# Fitting a nanobody to a Uma2 family endonuclease

A phenylalanine on one strand of the target, a Uma2 family endonuclease, offers its aromatic ring to an approaching nanobody. Beside it lies a proline, at the end of a short loop leading out of a helix. Every structure and outcome described here is computed, and none comes from a binding measurement.

The target sequence is: MVMSSTTLVPVEEYLRYSEKPNCEYKDGVVYPKAMPAKFHSIIQSALLMLLRAQGVRPLPELTVRISATKYLVPDVVVASRFPGPYPTEPVQLCCEILSPEDRLVAMLGKCEEYHAWGVPFCWVIDPVKRTAWEYHSGLEPLRVATDLRAGELAVNLEELFSELDSGPI

The starting nanobody is: EVQLVESGGGLVQAGGSLRLSCAASGSISSSNVMRWYRQAPGKQRELVASILGDGRTGYVDSVKGRFTISRDNAENTLYLQMNSLKPEDTAVYYCWDYRGFSLLDMYWGQGTQVTVSS

Backbone model:
Amino acid sequence: MVMSSTTLVPVEEYLRYSEKPNCEYKDGVVYPKAMPAKFHSIIQSALLMLLRAQGVRPLPELTVRISATKYLVPDVVVASRFPGPYPTEPVQLCCEILSPEDRLVAMLGKCEEYHAWGVPFCWVIDPVKRTAWEYHSGLEPLRVATDLRAGELAVNLEELFSELDSGPI
Amino acid sequence: EVQLVESGGGLVQAGGSLRLSCAASGSISSSNVMRWYRQAPGKQRELVASILGDGRTGYVDSVKGRFTISRDNAENTLYLQMNSLKPEDTAVYYCWDYRGFSLLDMYWGQGTQVTVSS
């Protein structure tokens, strides 16, 4: 049984917590990430492939340091070069892919934090409902019908979601 | 490379108004998103307002109804009209521009100080 993340943890202790993967950190509180399910993993894999085909190097599950006390882990990022083990300057795109335990409102909250940090584009993808959203801070999230866009990048939703129906699993 | 230069900051009493300007060294008509950010002493930088390439605007709750973001493509200038200013609005305000050619084209201004006295 996993303990609640409501206990305050010093940031230095959190950084030593490397034996426990898939945690985020916000202002003294450690948050476990939802366990990825099959559809989440299929869409994450497909998204990485479709983005890479456009000449960028997407990275899955990369920790980003939003501030001295905030460490988040977007499901997929597109980032420019960065000097440390993880970015401390805003990345160009953050994507969140819903798992069964996730709520859309919680993922939109993460996107708000990415935008506050300086990320230009955030996407939210629901593999179960086969819906996708472009998040823009202060606006209603835009449900997209055809393509998720971020500047010149575009990921076709039919192509992305067809991976849920393809091949042996 | 794009340069962004903010101006219009200063000292104002609570309830007053200021208009910030951000002059871009190149055409802003190709910008996908432009934003104003602010950073108070000892605090994390935070988003204030965004304007998209299609003209839609967004604001954080703390400034909705008081601040207006706009842009003038002919003058290559982004604006922030700040009304009903509060001491909590005291910060360095930064212009931010993201171009439509590459995800690597993110630009920041040097900032302009806004101080709201009570």
């Amino acid at each position: 049984m996993v303990m609640s993340s409501t206990t305050l943890v010093p940031v230095e202790e959190y950084l030593r917590y490397s034996e426990k993967p898939n945690c985020e950190y916000k202002d003294g509180v450690v948050y476990p990430k939802a366990m990825p399910a099959k559809f989440h993993s299929i869409i994450q894999s497909a998204l990485l492939m479709l983005l890479r085909a456009q000449g960028v190097r997407p990275l899955p599950e990369l920790t980003v340091r939003i501030s001295a006390t905030k460490y988040l882990v977007p499901d997929v990022v597109v980032a420019s070069r960065f000097p440390g083990p993880y970015p401390t300057e805003p990345v160009q795109l953050c994507c969140e892919i819903l798992s069964p335990e996730d709520r859309l409102v919680a993922m939109l909250g993460k996107c708000e934090e990415y935008h506050a940090w300086g990320v230009p584009f955030c996407w939210v993808i629901d593999p179960v409902k086969r819906t996708a959203w472009e998040y823009h801070s202060g606006l209603e999230p835009l449900r997209v019908a055809t393509d998720l866009r971020a500047g010149e990048l575009a990921v076709n939703l039919e192509e992305l979601f067809s991976e849920l129906d393809s091949g042996p699993i | 490379e794009v340069q962004l230069v903010e101006s219009g900051g200063g000292l104002v009493q609570a309830g007053g108004s200021l208009r910030l300007s951000c002059a871009a060294s190149g055409s802003i008509s190709s910008s996908n998103v432009m934003r104003w950010y602010r950073q108070a002493p000892g605090k994390q930088r935070e988003l204030v307002a965004s304007i998209l390439g299609d003209g839609r605007t967004g604001y954080v709750d703390s400034v909705k109804g008081r601040f207006t973001i706009s842009r003038d493509n002919a003058e290559n200038t982004l604006y922030l009209q700040m009304n009903s200013l509060k001491p909590e609005d005291t910060a360095v305000y930064y212009c931010w521009d993201y171009r439509g050619f590459s995800l690597l084209d993110m630009y920041w201004g040097q900032g302009t100080q806004v101080t709201v006295s009570s």

Residues are numbered sequentially along each chain, without an antibody numbering scheme. At the start, that ring, Phe121, meets Asn32, Val33 and Tyr98 from the nanobody's binding loops, or CDRs. The target's Pro120 lies against the binder's Trp96, Tyr98 and Met106. Each variant is compared with the parent, meaning the best design so far.

1. What happens when arginine 35, in CDR1, changes to isoleucine? Computed binding drops sharply. The arginine rests against the target's His115, hydrogen bonds to it, and also bonds to the backbone of Val119 and Pro120. An isoleucine side chain cannot donate hydrogen bonds, which may be why the variant has no reliable placement on the target.

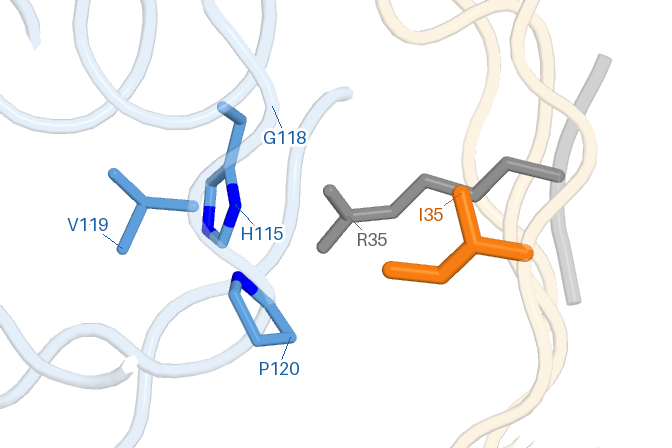
Arginine 35 (gray) to isoleucine (orange), with the target's His115, Gly118, Val119 and Pro120 in blue. Dashes in these pictures mark polar contacts in a single prediction; some don't hold up in repeat predictions, and the text doesn't count them.

2. How does arginine 56 to valine, in CDR2, fare? It is predicted to bind much worse. Arg56 lies against the target's Leu139, whereas the valine variant cannot be positioned with confidence. Arginine's long hydrocarbon stem can serve as a packing surface, and valine may be too short to replace it.

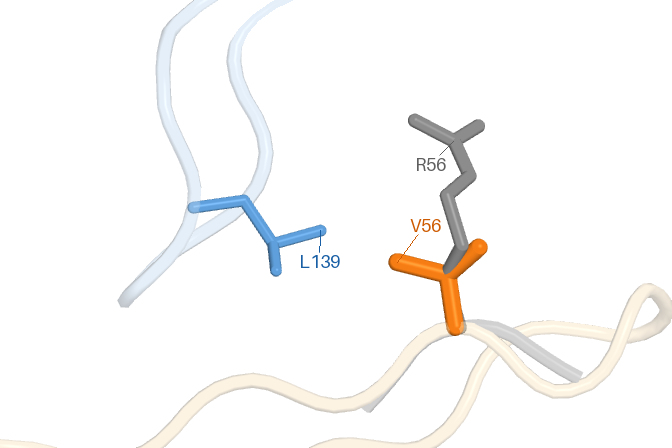
Arginine 56 to valine, beside the target's Leu139.

3. What about leucine 103 to histidine, in CDR3? Computed binding goes up, and this variant becomes the parent. The leucine only grazes the target's Gln92, and the histidine merely brushes Ser80. The gain seems to come from neighbors in the loop: the backbones of Gly100 and Phe101 now hydrogen bond to the target's Gln92 and Glu152, respectively, and Phe101 meets its Ala150.

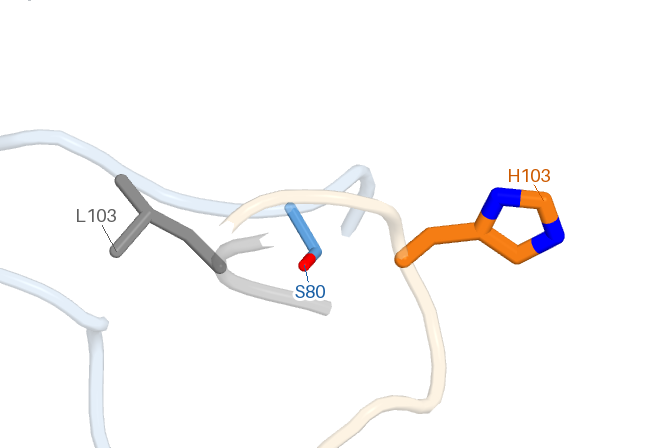
Leucine 103 to histidine near the target's Ser80, with the old binder laid onto the new pose.

4. What follows from changing tyrosine 98, also in CDR3, to methionine? The result is a far poorer predicted binder. Tyrosine spans the target's Gln92, Pro120 and Phe121, but methionine keeps only Gln92, suggesting that a flexible chain cannot cover what the flat ring does. New contacts appear elsewhere, yet the binder's Arg35 loses its hold on His115 and the Pro120 backbone.

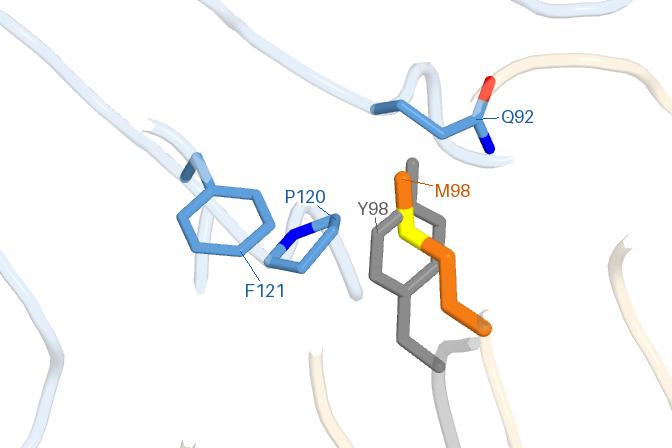
Tyrosine 98 to methionine, with the target's Gln92, Pro120 and Phe121.

5. How does the design respond to leucine 52 to tryptophan, in CDR2? Computed binding falls steeply. Leucine sits against His136 in a target loop, and with tryptophan no dependable bound arrangement emerges. The much larger side chain may not fit there.

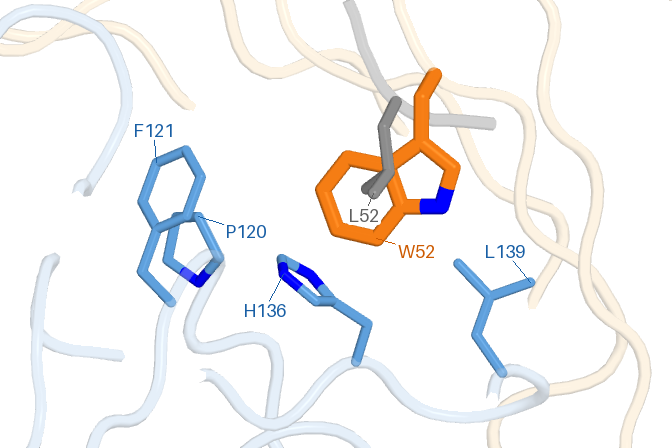
Leucine 52 to tryptophan, with the target's Pro120, Phe121, His136 and Leu139.

6. What does tyrosine 98 to proline do? The variant is predicted to bind worse. Proline keeps the target's Phe121 but gives up Gln92 and Pro120, and the nanobody shifts. Its Trp96 reaches Phe121 and its Leu104 reaches Val56, while its Asn32 leaves Phe121 and its Arg35 leaves His115. The new contacts apparently do not make up for the old.

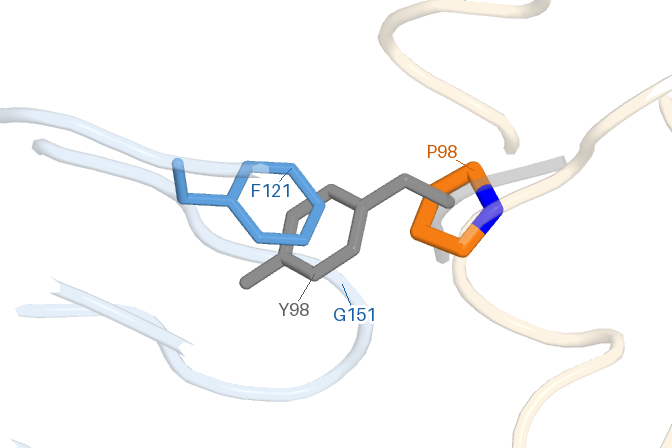
Tyrosine 98 to proline near the target's Phe121 and Gly151, with the old binder laid onto the new pose.

7. And arginine 35 to tryptophan? Computed binding goes down a long way. Tryptophan leans on the target's Pro120 but reproduces none of arginine's hydrogen bonds, and the bond from the binder's Gly100 to Gln92 is among the other losses. Bulk seems a poor substitute for polar contact with this loop.

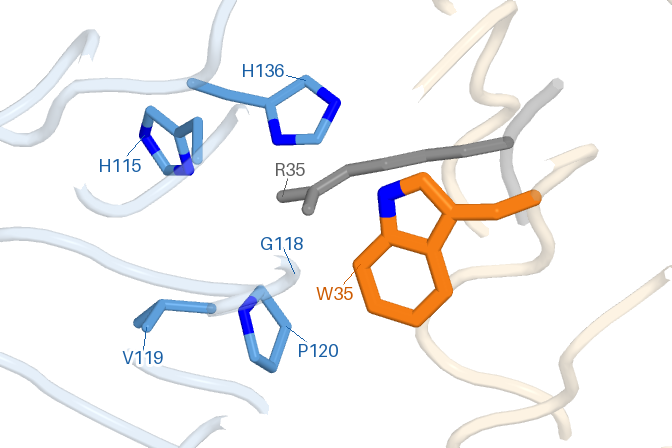
Arginine 35 to tryptophan, with the target's His115, Gly118, Val119, Pro120 and His136.

8. What comes of aspartate 105 to glycine, in CDR3? This is a better predicted binder, and the change joins His103 in the parent. Neither residue touches the target steadily, and the binder's Gln44 loses a hydrogen bond to the target's Lys70, so the contacts do not explain the gain. Removing a charge or freeing the backbone might help the loop.

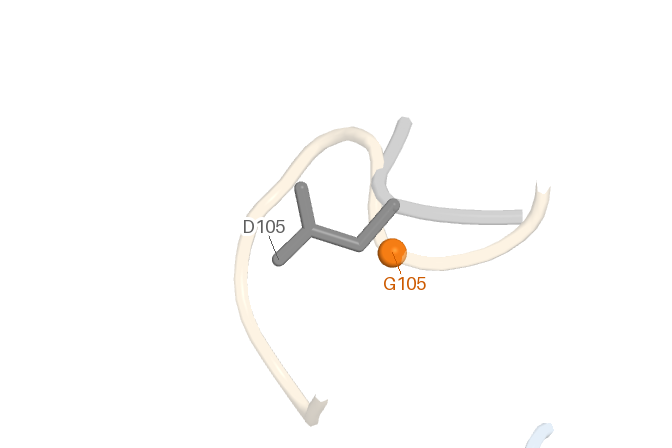
Aspartate 105 to glycine, with no target residue close enough to be drawn.

9. Where does tyrosine 98 to glutamate lead? Predicted binding is much worse. In this parent, tyrosine hydrogen bonds to the target's Gln92 as well as lying against it, Pro120 and Phe121. Glutamate retains only Phe121, and the nanobody moves, taking its Asn32 and Val33 off that ring. A charged group probably suits this largely nonpolar patch badly.

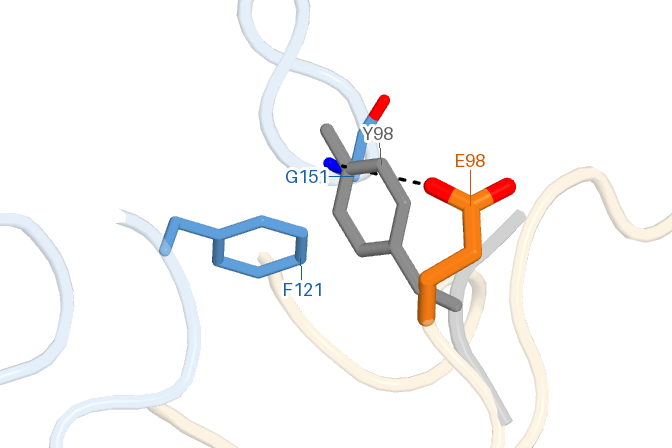
Tyrosine 98 to glutamate near the target's Phe121 and Gly151, with the old binder laid onto the new pose.

10. What is the effect of arginine 35 to serine? It makes a much poorer predicted binder, with no convincing position on the target. Serine can donate a hydrogen bond, but it is probably too short to reach the backbone of the target's Val119 and Pro120, or to lie along His115 as arginine does.

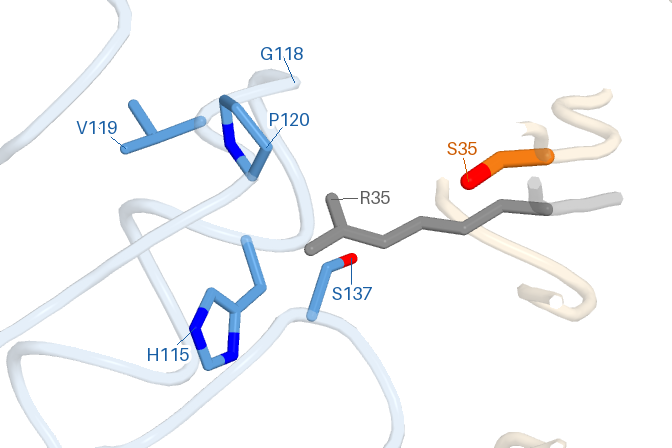
Arginine 35 to serine, with the target's His115, Gly118, Val119, Pro120 and Ser137.

11. How does leucine 52 to tyrosine turn out? Computed binding goes down sharply. Both side chains touch the target's His136, so the contacts alone give no reason. Together with the tryptophan result, this suggests that the position accommodates large aromatic rings poorly.

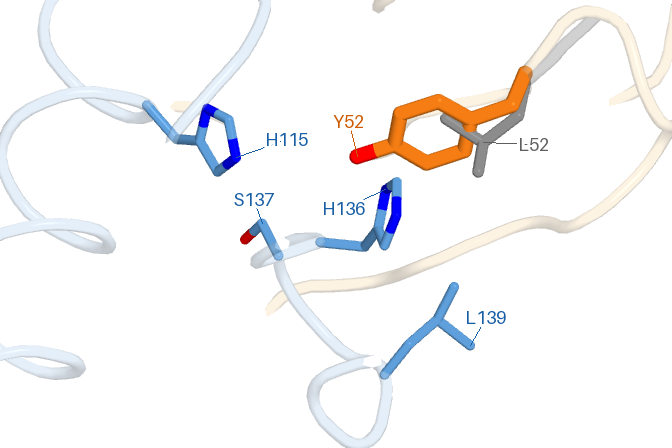
Leucine 52 to tyrosine, with the target's His115, His136, Ser137 and Leu139.

12. What if arginine 35 changes to leucine? The variant is predicted to bind far worse, and its placement is uncertain. Leucine's side chain cannot hydrogen bond to the backbone of the target's Val119 and Pro120. Like isoleucine, tryptophan and serine, it lacks the long reach and donor-rich tip that this spot appears to need.

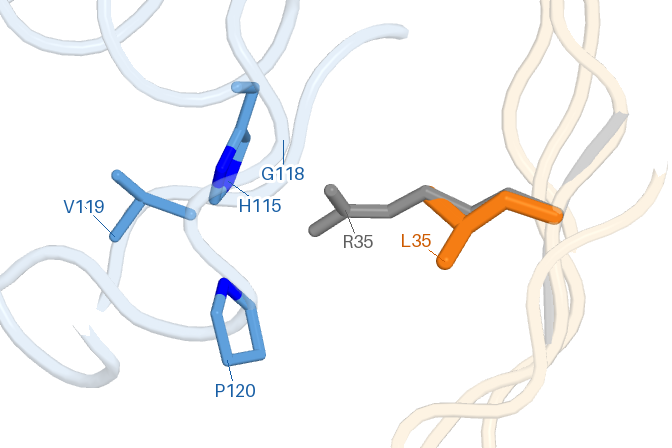
Arginine 35 to leucine near the target's His115, Gly118, Val119 and Pro120, with the variant laid onto the earlier design's pose.

13. How about glycine 100 to leucine, in CDR3? Computed binding falls a great deal. Leucine touches the target's Glu152, but glycine's backbone bond to Gln92 is gone. The binder's Tyr98 also loses its bond to Gln92, and its Phe101 leaves Leu93 and Ala150. With no side chain, glycine may permit a loop shape that leucine cannot adopt.

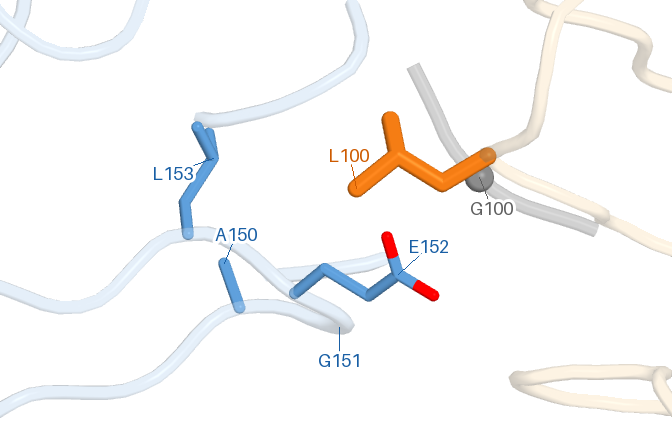
Glycine 100 to leucine, with the target's Ala150, Gly151, Glu152 and Leu153.

14. What happens with asparagine 32 to tyrosine, in CDR1? Computed binding goes up sharply, and the change is carried into the parent. Tyrosine keeps asparagine's contact with the target's Phe121 and extends to Gly151, where the absence of a side chain plausibly lets a ring lie close. Elsewhere, the binder's Phe101 trades Leu93 and Ala150 for Ala79, and its Arg35 no longer rests on His115.

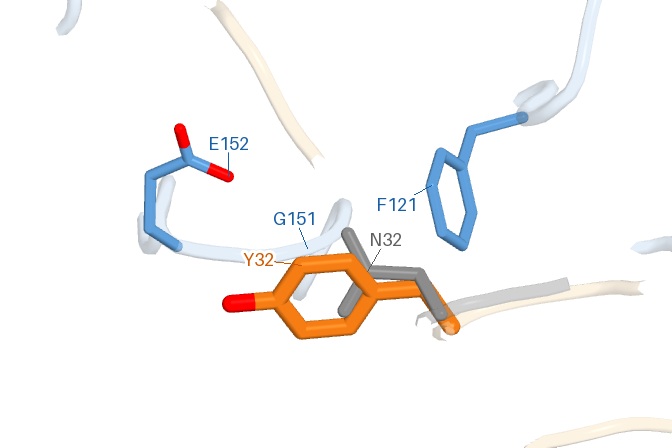
Asparagine 32 to tyrosine, with the target's Phe121, Gly151 and Glu152.

15. What does tyrosine 32 to glycine bring? The design is predicted to bind much worse. Tyrosine's contacts with the target's Phe121 and Gly151 vanish, and glycine makes no lasting ones. The binder's Ser31 picks up Gly151 and its Arg35 returns to His115, but these do not compensate, which points to the value of the ring itself.

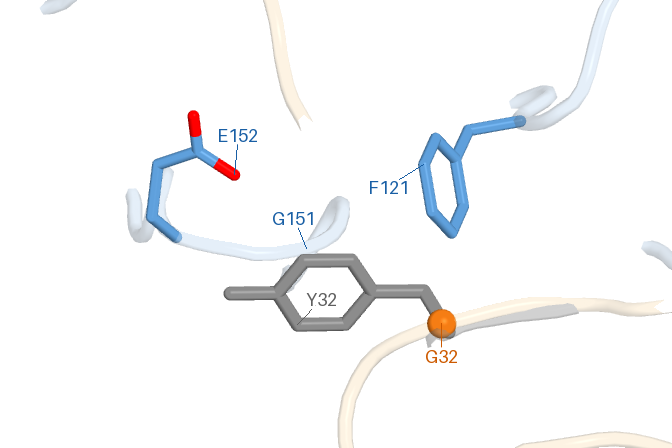
Tyrosine 32 to glycine, with the target's Phe121, Gly151 and Glu152.

16. How does leucine 52 to methionine fare? It is a poorer predicted binder. Methionine meets the target's His136 just as leucine does, leaving the decline unexplained by contacts. Since the aromatic replacements cost more, leucine's compact, branched shape may simply be the closest fit.

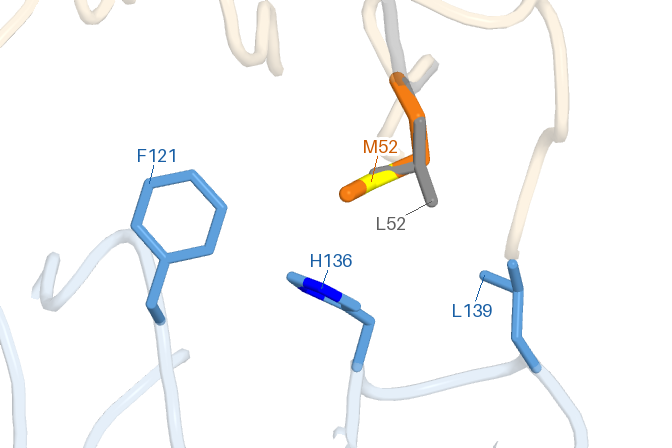
Leucine 52 to methionine, with the target's Phe121, His136 and Leu139.

The best design overall combines leucine 103 to histidine, aspartate 105 to glycine and asparagine 32 to tyrosine. It is predicted to bind far better than the start, and its interface is modelled with confidence.

Its sequence is: EVQLVESGGGLVQAGGSLRLSCAASGSISSSYVMRWYRQAPGKQRELVASILGDGRTGYVDSVKGRFTISRDNAENTLYLQMNSLKPEDTAVYYCWDYRGFSHLGMYWGQGTQVTVSS

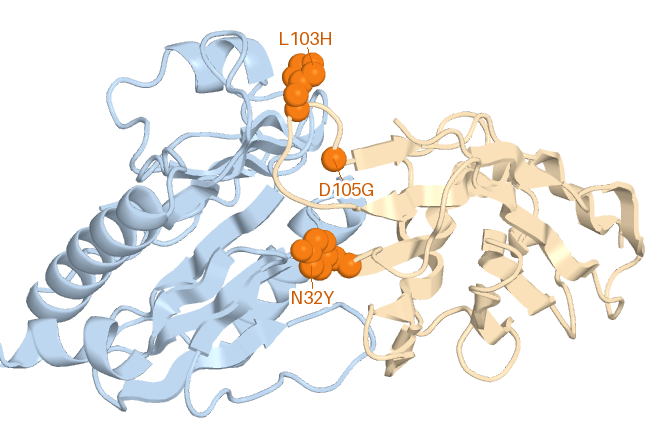
The whole final complex, with the target in pale blue, the binder in pale orange and the side chains that differ from the start as orange spheres.

For this target, the predictions favor aromatic cover around Pro120 and Phe121. The binder's Tyr32 bridges Phe121 and Gly151, while its Tyr98 spans Gln92, Pro120 and Phe121. They also favor arginine at binder position 35, reaching the backbone of the target's Val119 and Pro120. In CDR2, the preferred residues are a compact leucine at 52 against the target's His136 and a long arginine at 56 against Leu139, though only valine is tested as an alternative at 56.

In CDR3, the predictions favor glycine at 100, whose backbone bonds to the target's Gln92, along with histidine at 103 and glycine at 105, both of which seem to help indirectly. The binder's Phe101 settles among the target's Val56, Val78, Ala79, Ser80, Gln92 and Glu152. Its Val33, Trp96 and Met106 add packing, and its framework residues Tyr37, Gln44 and Arg45 add hydrogen bonds, but no variant tests any of these. The changes to avoid, as far as the predictions go, are a short or nonpolar side chain at 35, a large ring at 52, bulk at 100, and loss of the aromatic ring at 32 or 98.